The target is an NAD(P)-binding domain-containing protein from Arthrobacter zhaoguopingii, possibly just one domain of it. Its site combines helices, loops and a strand, with both charged and nonpolar side chains.

Target sequence: MTTATSGSTPNDGALRVGWVGLGDQGAPMARAIIQAGFELNIWVRRETSLAALEGLPYVRQATLSDLGMVSDIVGLCLREDSDIEDVLTTGGLLASLKPGTILINHGTGLPGYASSLADRAARAGVVVLDAITPST

The binder is a nanobody, numbered sequentially rather than by an antibody scheme.

Starting sequence: QVQLVESGGGLVQAGDSLRLSCAASGRTDSIIYMGWFRQAPGKERERVASIRLSSGSTDYADSVKGRFTISRDNAKRTLYLQMNTLKPEDTAVYYCAAVPRRGSPYWGQGTQVTVSS

Predicted complex (target, then binder):
């Protein structure tokens, strides 16, 4: 039996998860994260996408900047590299991420894009992981 | 509920210094992370400097490293941004932000900083 001493835990509380992408693959992953007990923070381009999480305890973030500020891990489940770029760059997500944030890309794109993304994120102190096992 | 009020902005010349203040009030005991953000006209809001309250760990955007210093006075519940060697490129509205343990960030109303050449 493991006991934690509340007065000696030097942390900011529980891990906070950010999420973008509630399509056929993304919605089940988002639901699993909520069911595992994490605070799930969601940004959606269209409010109707939130129907996939109806009845579940998520926190909607009004902007991608807000999403980045609150998240310790961010999952992206988007179809194309251009969608990822729109969210990260045009939407301001990458600029709002805290140093030490882990970005998990569940999409599959061109090898050049994946390398470029990892390099840009690393300059901001952000580690990018691919959820698919890529060859390098 | 947390309220953030920025002050200390103004018009200065390139090379000058300014110190911004952010007074926090309300239920601030749940705040774990604070920062300064800025937004120039036609640009996205960007993080300038931040501090993690549990550790005191700070971080800075590359464009301001060595020139800006974030600090906090816990007794006064005030966050500061010391801005030295200001450049015209630093012209923006500066916002204070506070991140609670749960939920969404709190934002101040912003203070204008204008740096003329």
């Amino acid at each position: 039996m493991t006991t934690a001493t509340s007065g000696s835990t030097p942390n900011d509380g529980a891990l906070r998860v950010g999420w973008v992408g509630l399509g056929d693959q993304g919605a089940p992953m988002a639901r699993a994260i909520i069911q595992a007990g994490f605070e799930l923070n969601i940004w959606v381009r269209r409010e109707t996408s939130l129907a996939a999480l109806e009845g579940l305890p998520y926190v909607r973030q009004a902007t991608l900047s807000d999403l980045g500020m609150v998240s310790d891990i961010v999952g992206l489940c988007l179809r194309e590299d251009s969608d990822i770029e729109d969210v990260l760059t045009t939407g301001g997500l990458l600029a709002s991420l805290k140093p030490g944030t882990i970005l998990i890309n569940h999409g599959t794109g061109l090898p050049g894009y994946a390398s470029s993304l990892a390099d840009r994120a690393a300059r901001a102190g952000v580690v990018v992981l691919d959820a698919i096992t890529p060859s390098t | 509920q947390v309220q953030l009020v920025e002050s200390g902005g103004g018009l200065v010349q390139a090379g000058d210094s300014l110190r911004l203040s952010c007074a926090a009030s309300g239920r601030t005991d749940s705040i774990i992370y604070m920062g300064w953000f800025r937004q120039a006209p036609g640009k996205e809001r960007e993080r300038v400097a931040s501090i993690r309250l549990s550790s005191g760990s700070t971080d800075y955007a590359d464009s301001v490293k060595g020139r800006f210093t974030i600090s906090r006075d816990n007794a006064k519940r005030t966050l500061y941004l010391q801005m030295n060697t200001l450049k015209p490129e630093d012209t923006a509205v500066y916002y204070c932000a506070a991140v609670p343990r749960r939920g969404s960030p709190y934002w101040g109303q912003g203070t204008q900083v204008t740096v003329s050449s």

All structures and outcomes here come from computation, not experiment. Each design mutates the parent, meaning the best binder so far, and is compared with it.

## Position 54

Does Ser54 to Asp strengthen binding? No, predicted binding gets much weaker. In CDR2, serine hydrogen-bonds to target Asp12, whereas the mutant has no reliable placement. Two neighboring negative charges probably repel.

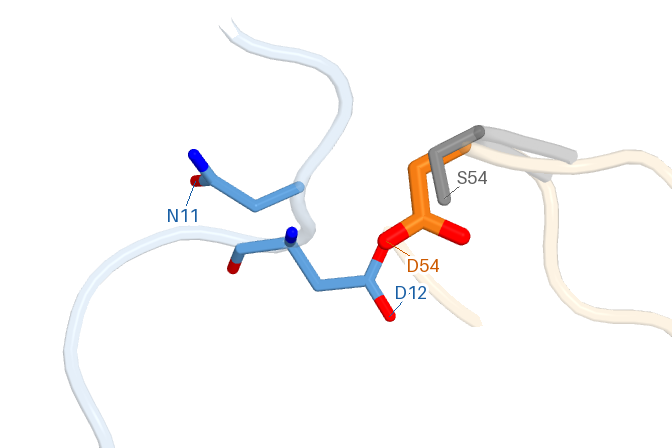
Ser54 to Asp, overlaid on the parent's pose, with the old side chain gray, the new one orange and target Asn11 and Asp12 blue. Throughout, dashed lines are the polar contacts of just the one model drawn; only those that persist from model to model count as bonds in the text.

## Position 101

Is Arg101 to His a help, a hindrance or neither? A large hindrance, the model predicts. This CDR3 arginine rests against target Gly13, and its backbone hydrogen-bonds to target Arg16. With histidine, the pose becomes uncertain. The backbone bond needs no particular side chain, so arginine's reach or charge may be what matters.

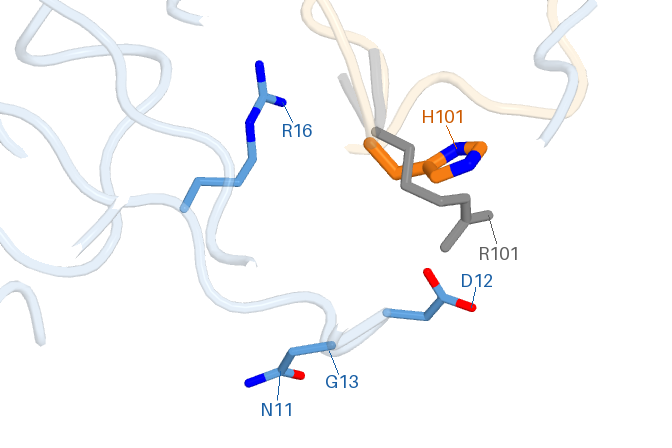
Arg101 to His beside target Asp12, Gly13 and Arg16.

## Positions 33, 102 and 105

Is the design with Tyr33 to Arg, Arg102 to Gly and Pro105 to Val the better binder? No, it is predicted worse. In CDR1, Arg33 still touches target Lys98 but brings like charges together. In CDR3, Gly102 gives up a salt bridge to target Glu39, and Val105 keeps only Met69 of proline's target partners Asp66, Met69 and Val70. Binder Arg52 and Arg101 also lose contacts, and no single mutation can be blamed.

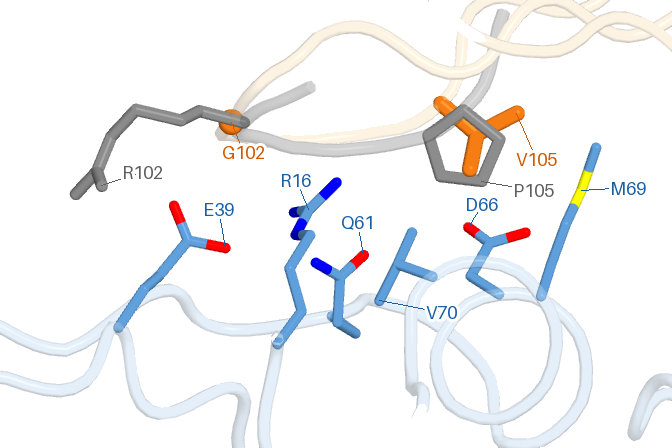
Pro105 to Val and Arg102 to Gly near target Glu39, Asp66, Met69 and Val70.

## Position 105

Does Pro105 to Leu improve on the parent? No, it is expected to be a far poorer binder. Proline's fit against target Asp66, Met69 and Val70 gives way to an unsettled pose. Leucine is also nonpolar, which suggests that the compact, rigid ring counts.

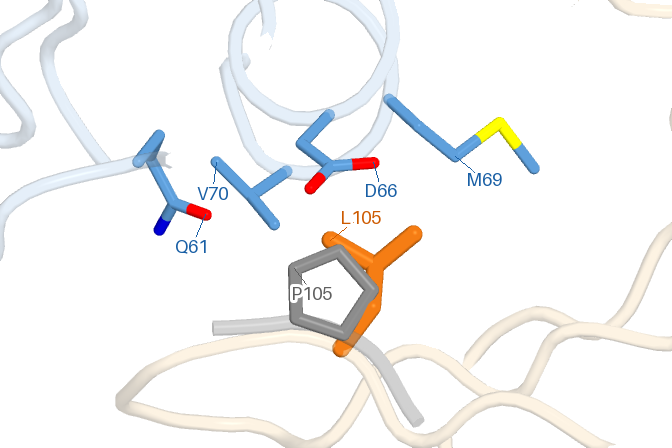
Pro105 to Leu beside target Asp66, Met69 and Val70.

## Positions 99, 102 and 103

How do Val99 to Phe, Arg102 to Lys and Gly103 to Phe affect binding? Very negatively, by prediction. In the parent's CDR3, valine touches target Met69 and Val70, arginine pairs with target Glu39, and glycine's backbone bonds to target Arg16 and Glu39. The mutant cannot be placed with confidence. Lysine keeps the charge, but two added rings may crowd the loop.

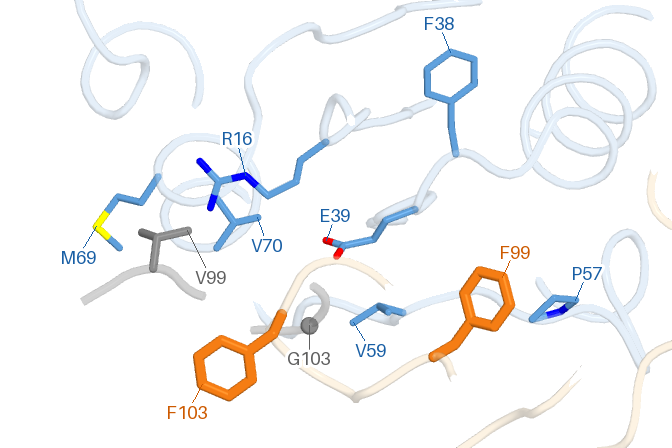
Gly103 to Phe and Val99 to Phe near target Arg16, Glu39, Met69 and Val70.

## Positions 54, 59 and 99

Can the design with Ser54 to Leu, Asp59 to Trp and Val99 to Thr out-bind the parent? Yes, in the model it can, and it becomes the parent. In CDR2, Trp59 covers target Ala124 as well as Pro99, which aspartate already touched. Thr99, shaped like valine but carrying a hydroxyl, hydrogen-bonds to the backbone of target Met69 and stays against Val70.

Binder Arg47 and Arg52 gain bonds to the backbones of target Leu97 and Pro99, respectively. Meanwhile, Leu54 only grazes target Asp12, and binder Ile32 and Arg52 let go of it. The trade appears worthwhile, though the three mutations share the credit.

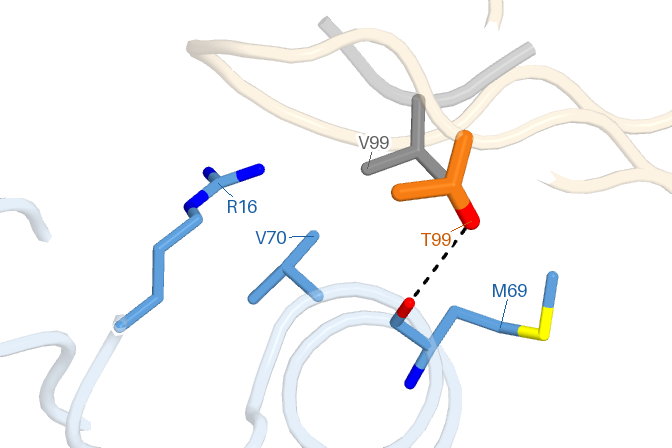
Val99 to Thr beside target Arg16, Met69 and Val70.

## Position 33

Does Tyr33 to Asp strengthen binding? No, computed binding gets weaker. Tyrosine now lies against target Met69 and Lys98, while aspartate hardly reaches the lysine, and binder Arg52 loses its bond to target Pro99. An opposite charge seems a poor substitute for the ring's packing.

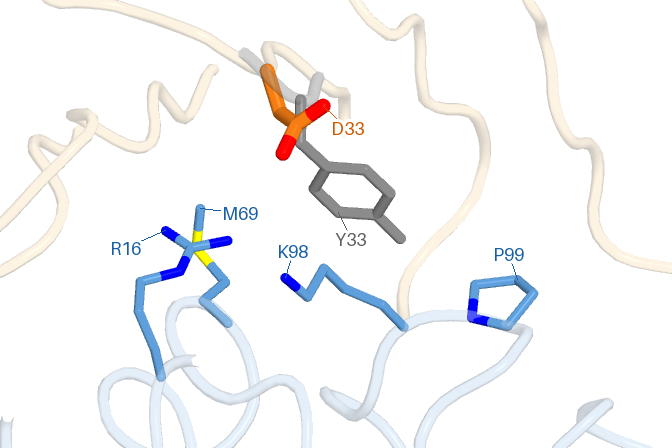
Tyr33 to Asp near target Met69, Lys98 and Pro99.

## Position 103

What is the verdict on Gly103 to Leu? A major hindrance to predicted binding. Glycine's backbone hydrogen-bonds to target Arg16, but leucine leaves no dependable pose. The loop may lack room for a side chain here.

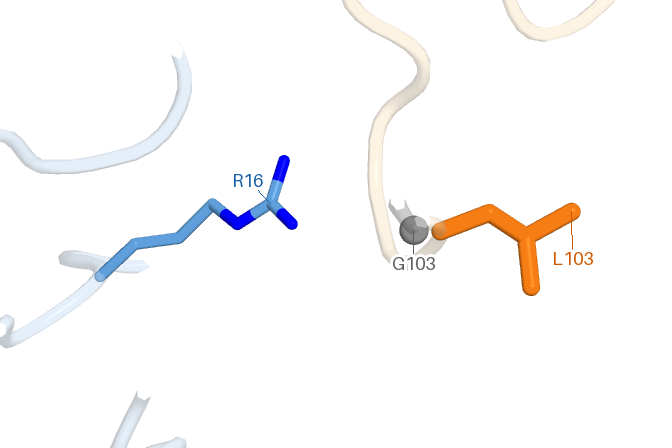
Gly103 to Leu beside target Arg16.

## Position 33 again

Is Tyr33 to Lys predicted to give the better binder? No, a far worse one. The ring's packing against target Met69 and Lys98 is replaced by an uncertain pose. Repulsion from Lys98 may contribute, but since aspartate also does worse, losing the ring is the likely common cause.

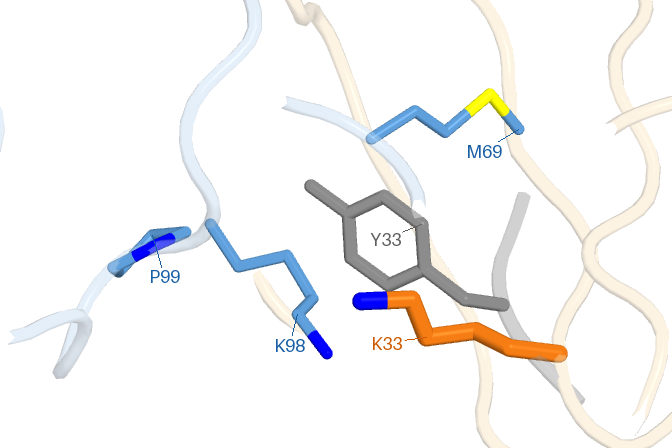
Tyr33 to Lys near target Met69, Lys98 and Pro99.

## Position 99

Is the Thr99 to Pro version better than the parent? No, it is modelled as much poorer. Proline touches target Met69 and Val70 but cannot donate threonine's hydrogen bond. Binder Arg101 loses its backbone bond to target Arg16, while binder Gly103 gains one to target Gln61, suggesting that proline reshapes CDR3.

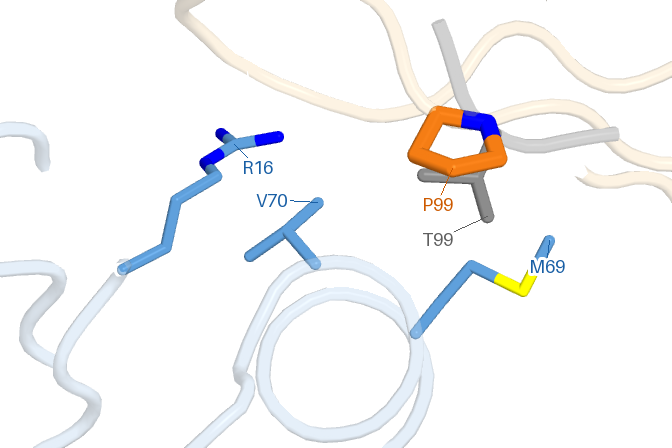
Thr99 to Pro beside target Arg16, Met69 and Val70.

## Position 57

What impact does Ser57 to Ile have on binding? A positive one, by prediction, and it is carried forward. Neither side chain at this CDR2 position touches the target consistently, so the contacts do not explain the gain.

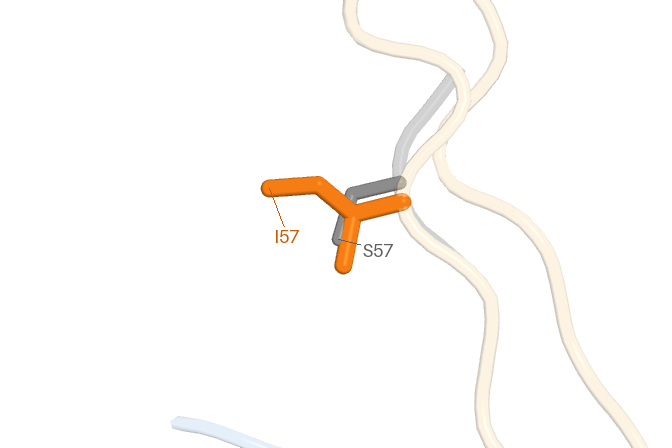
Ser57 to Ile, with no target residue close enough to draw.

## Position 103 again

Can the Gly103 to Ala design out-bind the parent? No, its predicted binding falls far short. Where glycine's backbone bonds to target Arg16, even one added methyl leaves the pose in doubt. Together with leucine's result, this suggests a tight space or a backbone bend that only glycine adopts easily.

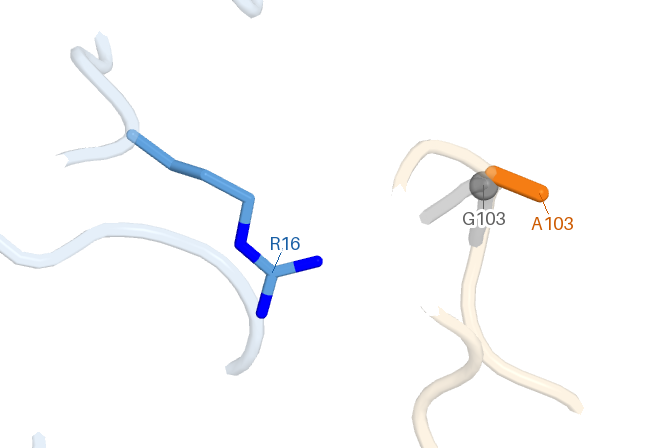
Gly103 to Ala beside target Arg16.

## Position 104

Does Ser104 to Gly strengthen binding? Yes, predicted binding strengthens, making this the new parent. Serine in CDR3 hydrogen-bonds to target Gln61, whereas glycine only brushes target Gln61 and Val70. The contacts do not account for the gain, though extra backbone freedom may help the loop settle.

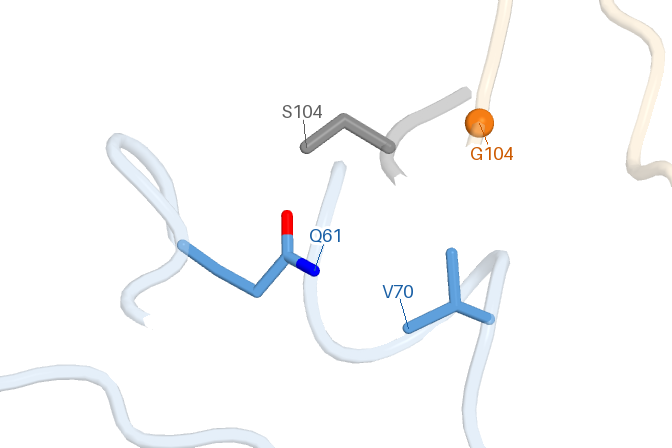
Ser104 to Gly near target Gln61 and Val70.

## Position 52

Does Arg52 to Ile help or hinder? It hinders greatly, according to the model. This CDR2 arginine hydrogen-bonds to the backbone of target Pro99. Isoleucine's shorter, nonpolar side chain cannot, which may be why no convincing pose emerges.

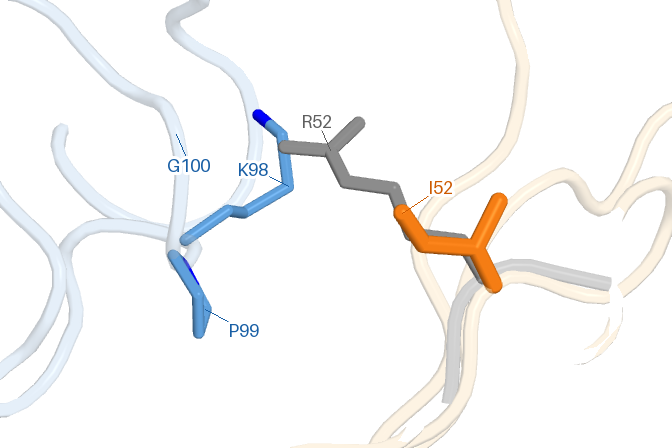
Arg52 to Ile, overlaid on the parent's pose, near target Lys98, Pro99 and Gly100.

## Position 50

Is Ser50 to Thr predicted to bind better? No, about the same, so the parent stays. Both residues at this CDR2 position only skim target Pro99. Binder Arg47 gains a bond to the backbone of target Leu94 while binder Ala97 loses touch with target Met69, changes that may offset each other.

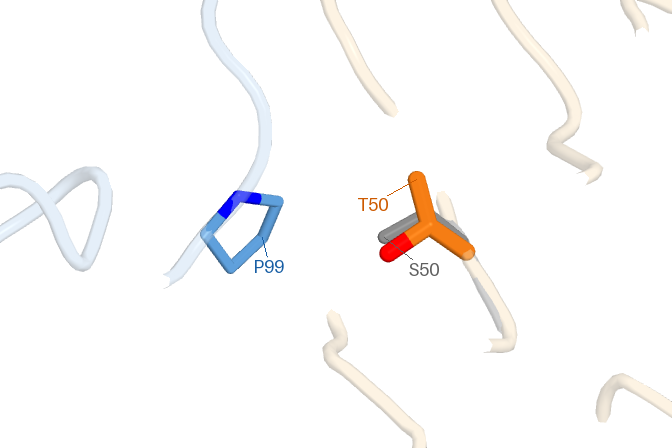
Ser50 to Thr near target Pro99.

## Position 100

Does Pro100 to Arg make a better binder than the parent? No, a poorer one is predicted. This CDR3 position keeps its backbone bond to target Arg16, and binder Phe37 even gains contact with target Ser96. The contacts leave the drop unexplained, but proline may hold the loop in shape.

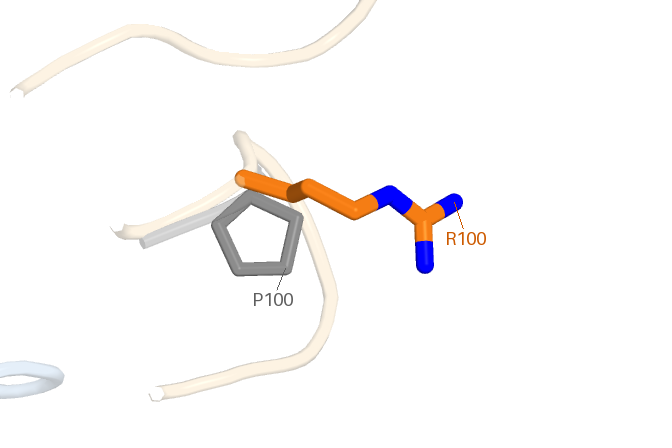
Pro100 to Arg, with no target residue drawn.

## Positions 33, 102 and 104

What is the effect of Tyr33 to Asp, Arg102 to Phe and Gly104 to Ile together? Strongly negative for computed binding. Asp33 trades packing on target Met69, Lys98 and Pro99 for a salt bridge to target Arg16. Phe102 touches target Glu39 without arginine's salt bridge, and Ile104 makes only glancing contact near target Gln61. Framework contacts shift too, with Glu44 leaving target Thr89 and Arg47 changing partners. One new charge pair apparently cannot repay these losses.

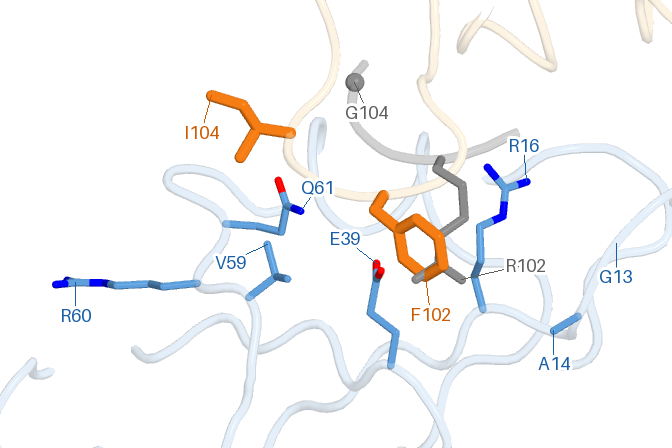
Arg102 to Phe and Gly104 to Ile near target Arg16, Glu39 and Gln61.

## What this target wants

The best design carries Ser54 to Leu, Ser57 to Ile, Asp59 to Trp, Val99 to Thr and Ser104 to Gly. It is predicted to bind far better than the start, with a confidently modelled interface.

Final sequence: QVQLVESGGGLVQAGDSLRLSCAASGRTDSIIYMGWFRQAPGKERERVASIRLLSGITWYADSVKGRFTISRDNAKRTLYLQMNTLKPEDTAVYYCAATPRRGGPYWGQGTQVTVSS

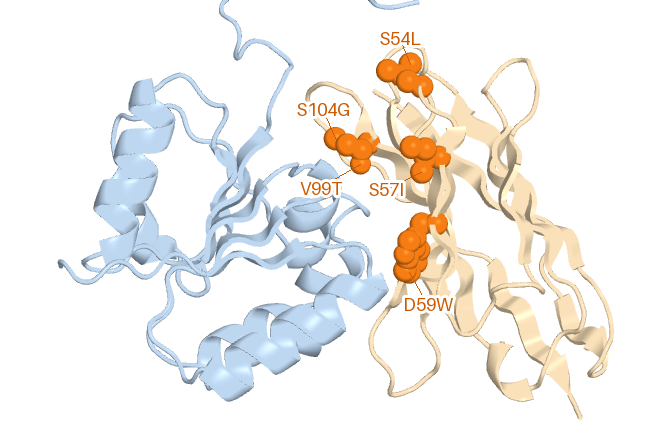
The final complex, with the target pale blue, the binder pale orange and mutated side chains as orange spheres.

The predictions favor enclosing target Met69 with binder Tyr33, Phe37, Ala97, Pro105 and Trp107, alongside a small hydrogen-bond donor, Thr99. Around target Pro99, they favor broad rings at binder positions 33 and 59, with Arg47 and Arg52 bonding to the target's backbone.

In CDR3, they favor Pro100, Arg101 and Gly103, whose backbones bond to target Arg16, a positive Arg102 facing target Glu39, and glycine at 104. Ile57 helps for reasons the contacts do not reveal.

They disfavor a negative charge beside target Asp12, either charge in place of binder Tyr33, proline at binder position 99, a side chain at 103, and replacing either CDR3 proline.